# Design review: a nanobody against Babesia proteasome assembly chaperone 4

The starting design was a 123-residue nanobody (VHH) directed at proteasome assembly chaperone 4 from Babesia, possibly one domain of the full protein. All structures and binding outcomes here were computational predictions, not measurements.

Target sequence: MEVHKASFSVYDKTLNVMSVELKSGVYIWVGDESLTFQDLHCGFPNTTIQGEDTLGTTLIGDLDAISSDISKALAKKLNIPVFLSLNYDETDCTVQSVLQQELMDTIINMYPQYVKT

Starting design: QVQLQESGGGLVQAGSSLRLACAATGSSSPFHRLGWYRQAPGKQRGMVAIIRTDGKTNYADSVKGRFTISRDNAKNTVYLQMNSLKPEDTATYYCHATAWEYDPNFLKQAHYWGQGTQVTVSS

In silico complex, binder last:
Amino acid sequence: MEVHKASFSVYDKTLNVMSVELKSGVYIWVGDESLTFQDLHCGFPNTTIQGEDTLGTTLIGDLDAISSDISKALAKKLNIPVFLSLNYDETDCTVQSVLQQELMDTIINMYPQYVKT
Amino acid sequence: QVQLQESGGGLVQAGSSLRLACAATGSSSPFHRLGWYRQAPGKQRGMVAIIRTDGKTNYADSVKGRFTISRDNAKNTVYLQMNSLKPEDTATYYCHATAWEYDPNFLKQAHYWGQGTQVTVSS
């Protein structure tokens, strides 16, 4: 099993990424050196199924966590299921927006073979 | 290698405008993210504005509506238009850039900083 690694910055803070390819999707862990695991969401790509409001599920953590939205967005972009564990506590909406932008871009650059044009 | 050089700082009165520019040299491609940070004496450096290659921007709340960031990818230059300046905006302003560094097993962002340009706003 190959582990893909990355890091990115939200302003001056560096976050680490560890990701593995599964048989039917990808698992992505994001966090700092404390190596916590407090959050897990799964996003599914929209195909022919109606009811797009059900394209994701929370396995661990808060239903309203930003990682829920990010996992759905990544699954859409990559057209595969995405299991995302985001272990970074931030409540500032501006910082969360930068986090989402940078994480999306990091994963797109990590898995360019999955990205739909 | 990559160097960032700021210009456009100075001493102005409150309510005035300034435009900062930061020119990047030593790079043949656009940076992933360009931005402006500032540090007043005795304070930590904080984000002012950032702009990505796709044009998306983010601003600190304290400058939103007064400052505008823009970039010219052909010149590898980022600008900060600062309007309605307040004494609280007095700081050293630093240009910041990130670029992706690719390694077979590790993708990371490289960081580049300018030397800083002083902006002083008198009351």

Numbering runs sequentially along each chain, without an antibody scheme. Target residues are labelled as such, and all others belong to the binder.

The nanobody straddled a strand and a helix. In CDR3, F106 and L107 lay along target K5 to S7, with L107 pairing backbone to backbone, while Q109 bridged the strand and target E102. H32, R33, R52 and W100 gathered around the helix's acidic pair, target E102 and D105. I50 and N58 rested on target V98, and framework residues Y37 and M47 met target Y11.

Each variant was built on the best design so far, called the reference, and compared with it.

## CDR2 and the target helix

With N to Q at position 58, predicted engagement of the target waned. N58 had packed against target V98. Glutamine offers the same amide on a longer arm, but the variant could not be placed with confidence, so contacts did not explain the loss.

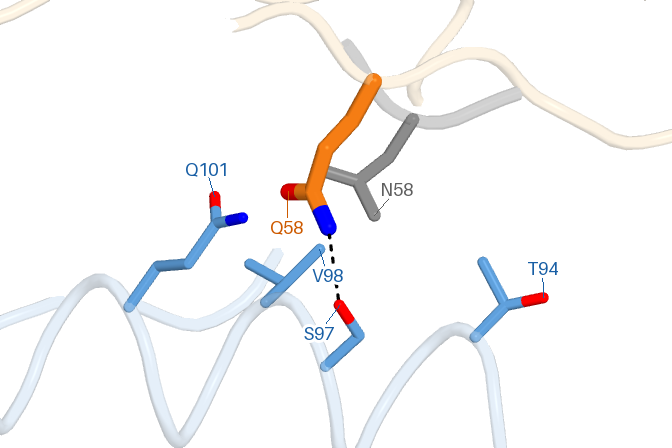
N to Q at position 58 near target T94, S97, V98 and Q101, with the old side chain gray, the new one orange and target residues blue. The close-ups each come from a single predicted structure, whose polar contacts are dashed; the description keeps to bonds found in a majority of the models.

The next variant combined I to R at position 50 with Y to F at position 59, and was predicted to bind more weakly than the reference. I50 had rested on target V98, while Y59 only grazed target T94. No reliable pose emerged. A long, charged side chain may suit that hydrophobic spot poorly, but neither edit was isolated.

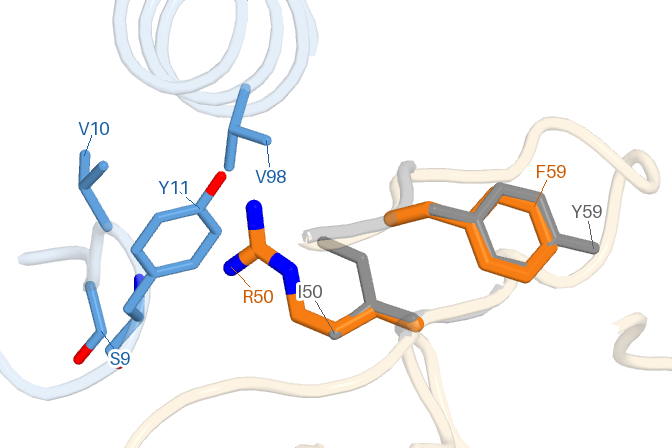
I to R at position 50 and Y to F at position 59, laid onto the earlier pose near target S9, V10, Y11 and V98.

The variant with R to Y at position 52 looked like a better binder in the prediction. R52 had formed salt bridges with target E102 and D105 and a hydrogen bond to the backbone of target Q101. Y52 instead packed on target Q101 and E102 and hydrogen-bonded to the latter. Elsewhere, R33 stopped packing on target E102, and W100 lost its hydrogen bond to target D105. A ring covering the helix apparently outweighed exposed charge pairs, which compete with water. This variant became the reference.

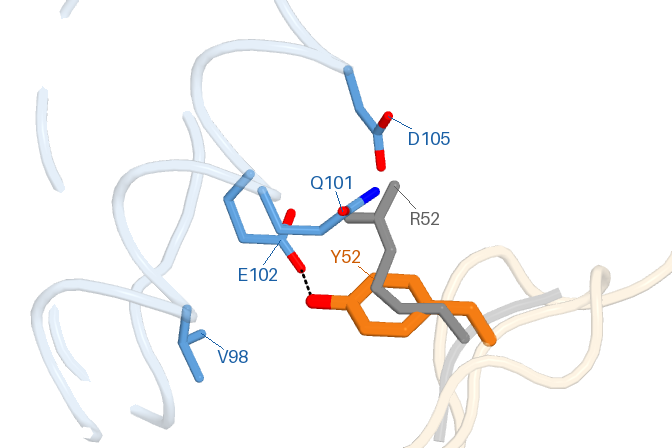
R to Y at position 52 beside target V98, Q101, E102 and D105.

## Across the strand and helix

W to R at position 100 with F to E at position 106 gave a far worse prediction and no dependable pose. W100 had covered target D105 and T106, and F106 had lain along target K5, A6 and S7. Both rings gave way to flexible, charged side chains, plausibly costing packing on helix and strand at once.

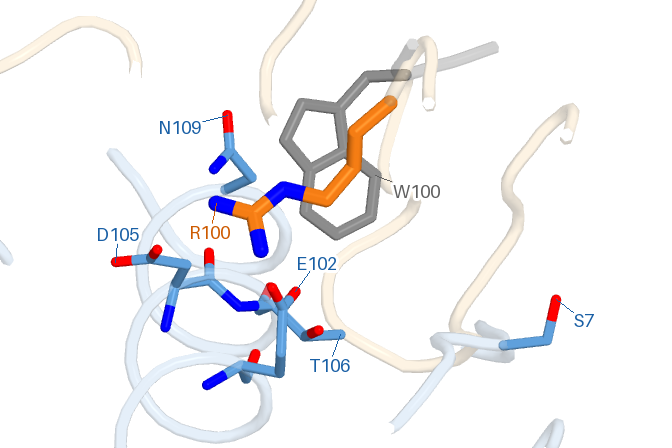
W to R at position 100, laid onto the earlier pose near target S7, E102, D105, T106 and N109.

With R to E at position 33, N to M at position 105 and Q to R at position 109, predicted engagement fell sharply. R33 had formed a salt bridge with target E102 and bonded to the backbone of target S9 and Y11. Q109 had linked target F8, S9 and E102, whereas N105 merely brushed target K5. Reversing the charge facing target E102 was a plausible cause, though the pose was too uncertain to check.

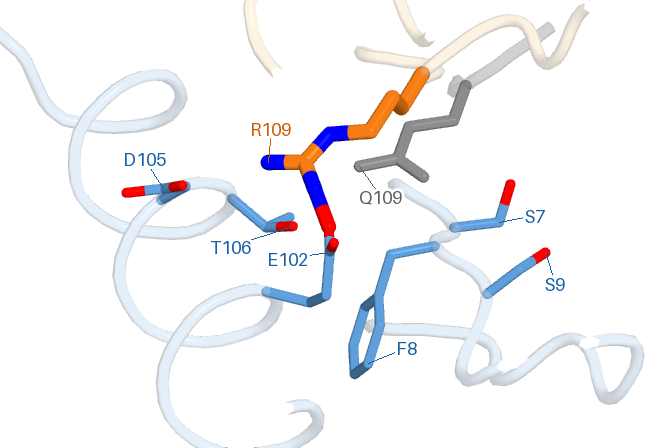
Q to R at position 109 among target S7, F8, S9, E102, D105 and T106.

A variant carrying H to F at position 32, I to M at position 50 and L to N at position 107 was expected to bind much more weakly. Phenylalanine could not keep H32's hydrogen bond to target E102. Asparagine could in principle retain L107's backbone pairing, but offered less hydrophobic surface to target A6 and N109. Methionine altered the side chain resting on target V98. Without a trustworthy pose, the effects remained unresolved.

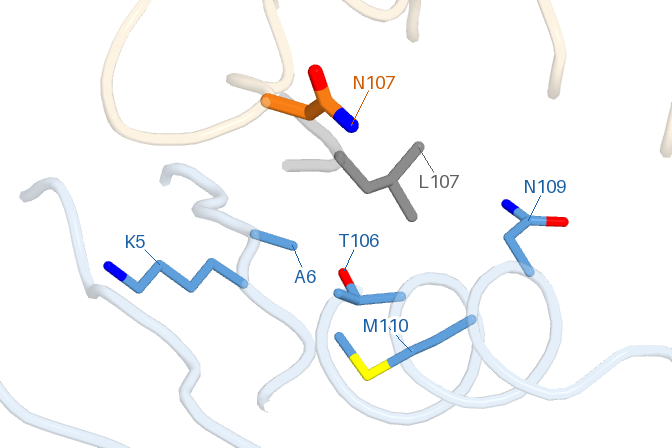
L to N at position 107 near target K5, A6, T106, N109 and M110.

The combination of I to Q at position 50, N to Y at position 58 and F to Y at position 106 looked like a far better binder in the prediction. Position 50 traded packing on target V98 for target Y11. Y58 kept the contact with target V98, spread onto target S97 and hydrogen-bonded to target Q101. Y106 retained its strand packing and added a hydrogen bond to target S7, while L107 reached target M110. Broader coverage probably helped, although no edit could be credited alone. All three were carried forward.

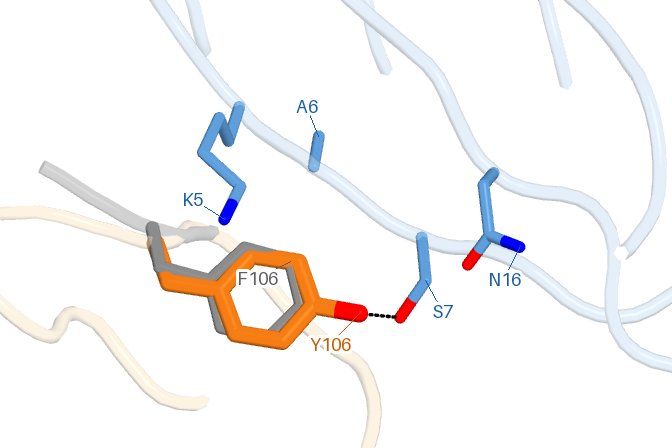
F to Y at position 106 beside target K5, A6, S7 and N16.

## Around the acidic pair

Against the new reference, H to N at position 32 was predicted to be worse. H32 had packed on target E102 and D105 and hydrogen-bonded to the former. N32 kept only a hydrogen bond, now to target D105, and W100 gained one to the same residue. These bonds apparently did not replace the histidine ring's packing.

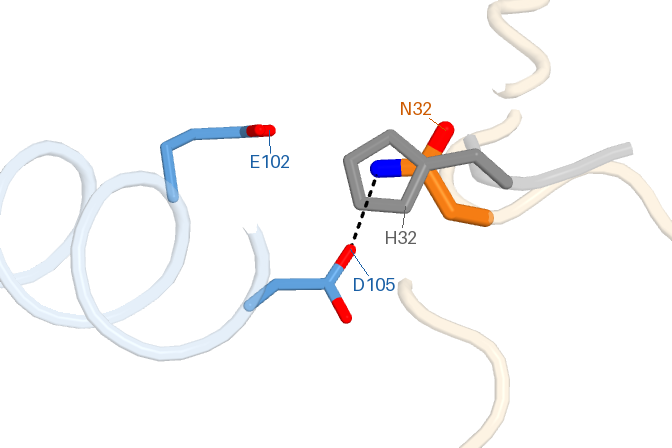
H to N at position 32 facing target E102 and D105.

When H to N at position 32 was paired with W to R at position 100, predicted engagement dropped steeply and the pose became uncertain. Besides the histidine, this removed the tryptophan spanning target D105, T106 and N109. The loss exceeded that from the histidine edit alone, suggesting further damage from position 100.

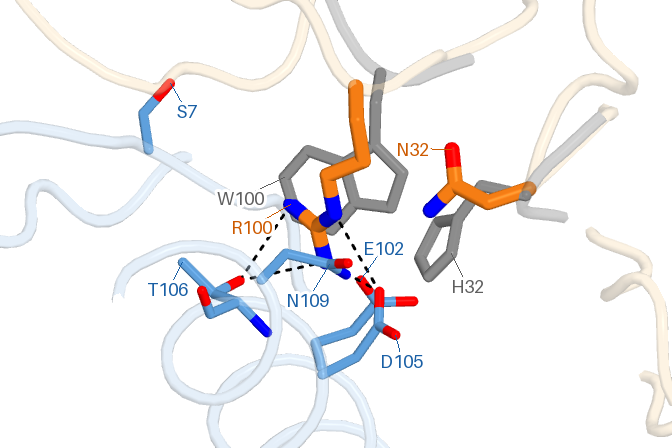
W to R at position 100 and H to N at position 32 near target S7, E102, D105, T106 and N109.

A variant with D to G at position 54 and Q to E at position 109 was predicted to bind far more weakly, with no credible pose. D54 had scarcely reached target Q101, but Q109 had packed on target F8 and hydrogen-bonded to target S9 and E102. Glutamate lacks the amide's hydrogen-bond donor and could repel target E102, making it the likelier cause.

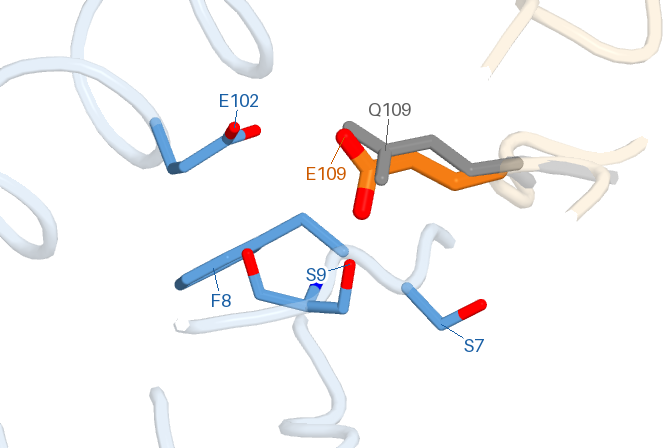
Q to E at position 109, laid onto the earlier pose near target S7, F8, S9 and E102.

The variant with N to W at position 105, Y to H at position 106 and Q to N at position 109 looked like a much worse binder in the prediction. It added bulk at a marginal contact with target K5, shrank the ring on the strand and shortened the amide linking target S9 and E102. Any of these could have mattered, and no settled pose distinguished them.

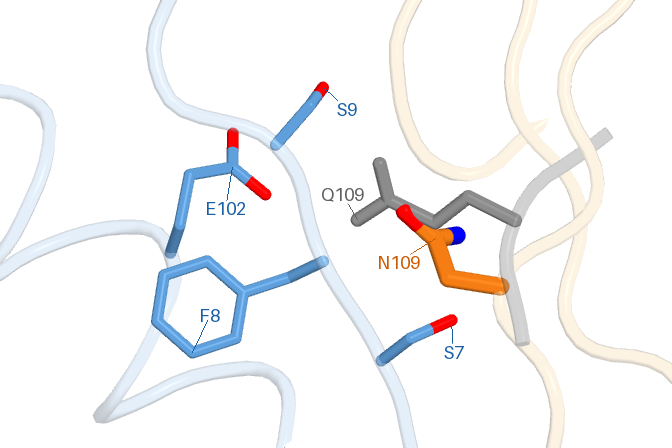
Q to N at position 109 near target S7, F8, S9 and E102.

## Target Q101 and its neighbors along the helix

D to G at position 54 with K to N at position 56 gave a better prediction. Both original residues had only skimmed target Q101. G54 made no stable contact, while N56 hydrogen-bonded to target Q101, and H32 stopped packing on target E102. The short amide may have supplied a better-placed partner, or glycine may have relaxed the loop. The pair entered the reference together.

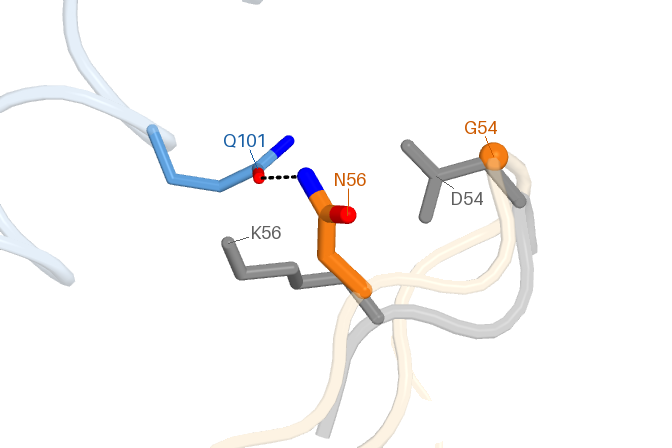
K to N at position 56 and D to G at position 54 beside target Q101.

With H to N at position 32 and Q to E at position 109, predicted engagement weakened. N32 gave up the histidine's packing and hydrogen bond on target D105. E109 kept its contacts with target F8 and the backbone of target S9, but put negative charge beside target E102 in place of a hydrogen bond. N105 gained contacts with target E2 and K5, while Y106 stopped packing on target S7. Both edits plausibly hurt.

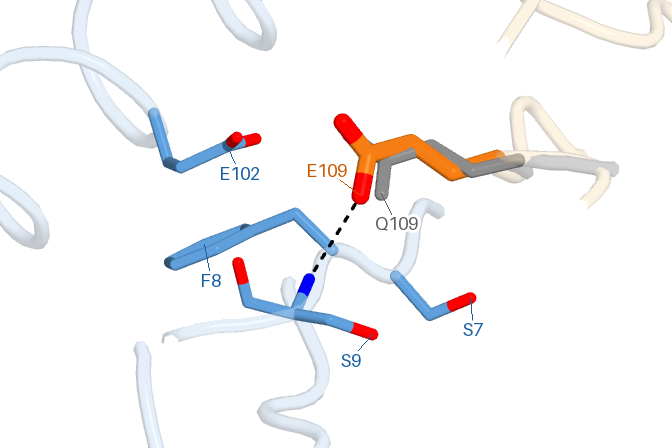
Q to E at position 109 among target S7, F8, S9 and E102.

Combining Q to I at position 50, W to R at position 100 and Q to E at position 109 yielded a variant expected to bind far more weakly. Q50 was by then only in faint contact with target Y11 and V98. Although no convincing pose was found, the missing tryptophan and the acid near target E102 seemed the more likely causes.

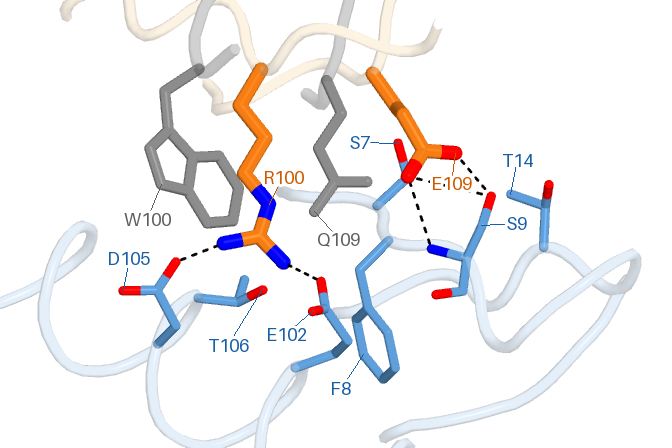
Q to E at position 109 and W to R at position 100 near target S7, F8, S9, T14, E102, D105 and T106.

On its own, W to R at position 100 looked like a far worse binder in the prediction. R100 formed a salt bridge with target D105, but the packing across target D105, T106 and N109 disappeared. The pose shifted, H32 stopped packing on target D105, and Y102 lost its hydrogen bond to target N109. The broad indole appeared to seat the binder in a way that a charge pair could not.

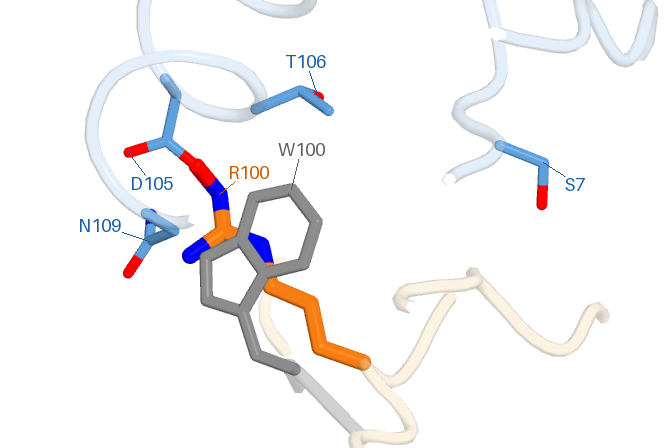
W to R at position 100 beside target S7, D105, T106 and N109.

N to F at position 56, Y to I at position 58 and Y to S at position 59 together gave a worse prediction. F56 packed on target S97, V98 and Q101, and I58 on target Y11 and V98, but both hydrogen bonds to target Q101 vanished. S59 lost the slight contact with target T94. R33 and K64 also lost hydrogen bonds, to target S9 and T94 respectively. New N105 contacts with target E2 and K5, and relief of a like-charge approach between D61 and target D92, did not compensate. Packing alone seemed insufficient here.

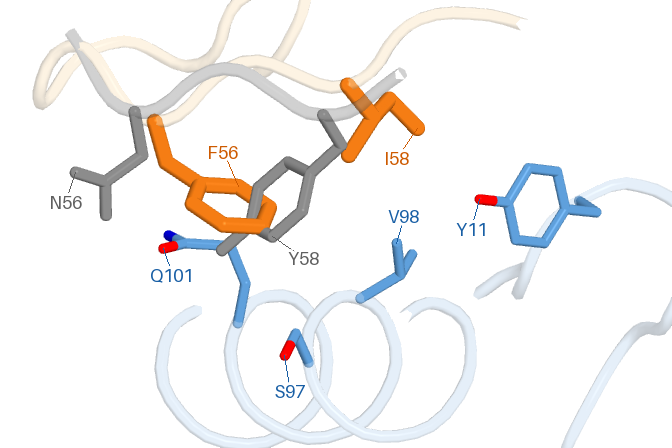
Y to I at position 58 and N to F at position 56 near target Y11, S97, V98 and Q101.

## CDR3 at the strand edge

With N to D at position 105, predicted engagement was essentially unchanged, and the reference stayed. Both side chains only grazed target K5, so the added negative charge apparently found no useful partner.

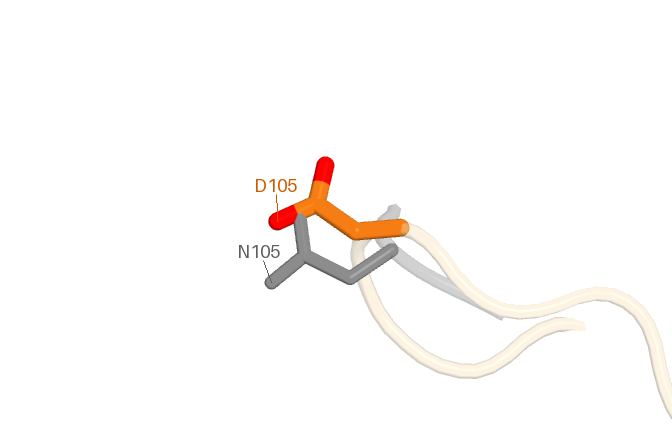
N to D at position 105, with no target residue close enough to be drawn.

The variant with Y to F at position 106 was predicted to bind about as strongly as the reference, which was retained. F106 kept the packing on target K5, A6 and S7 but lost the hydrogen bond to target S7. The hydroxyl therefore seemed dispensable, suggesting that the earlier three-edit gain owed more to position 50, position 58 or both.

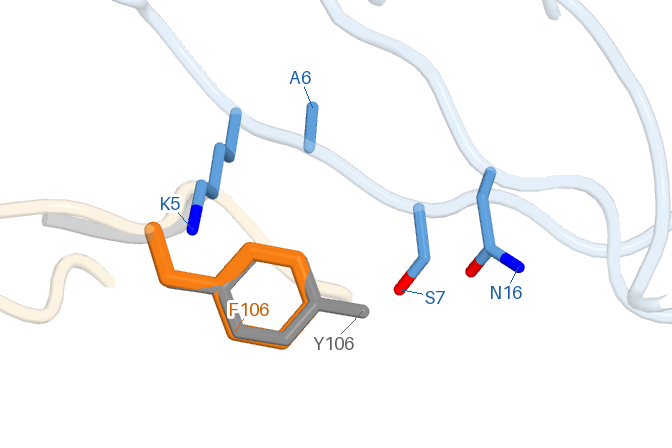
Y to F at position 106 beside target K5, A6, S7 and N16.

## The whole interface

The best design carried Q50, Y52, G54, N56, Y58 and Y106. It was predicted to bind far better than the start, with moderate confidence in the modelled interface.

Final design: QVQLQESGGGLVQAGSSLRLACAATGSSSPFHRLGWYRQAPGKQRGMVAQIYTGGNTYYADSVKGRFTISRDNAKNTVYLQMNSLKPEDTATYYCHATAWEYDPNYLKQAHYWGQGTQVTVSS

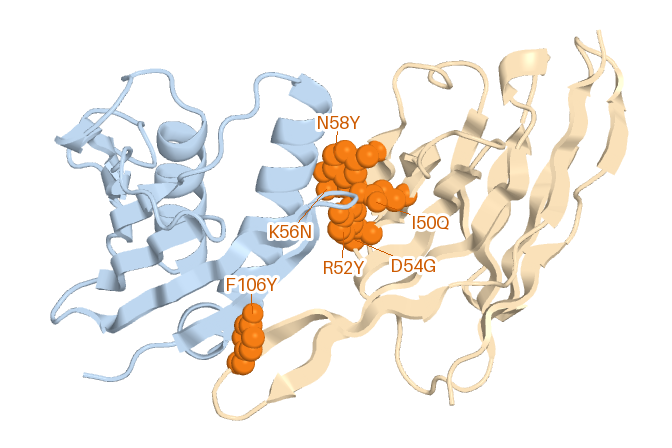
The final complex, with the target pale blue, the binder pale orange and side chains that differ from the start as orange spheres.

Along the target helix, the predictions favored rings and neutral hydrogen-bonding groups. Single edits supported tryptophan at position 100 across target D105, T106 and N109, tyrosine at 52 over target Q101 and E102, and histidine at 32 against target D105. Y58 and N56, both bonding to target Q101, were supported only in combinations.

Along the strand, the predictions accepted either tyrosine or phenylalanine at position 106, and either asparagine or aspartate at 105. The favored designs kept L107 for backbone pairing and hydrophobic packing, and R33 and Q109 to link target S9 with target E102, though none of these three was edited alone.

The predictions argued against acidic side chains facing target E102, against giving up the hydrogen bonds to target Q101, and most clearly against trading the tryptophan for arginine. Despite the helix's negative charge, positions 52 and 100 were both predicted to do better with an aromatic ring than with a salt bridge.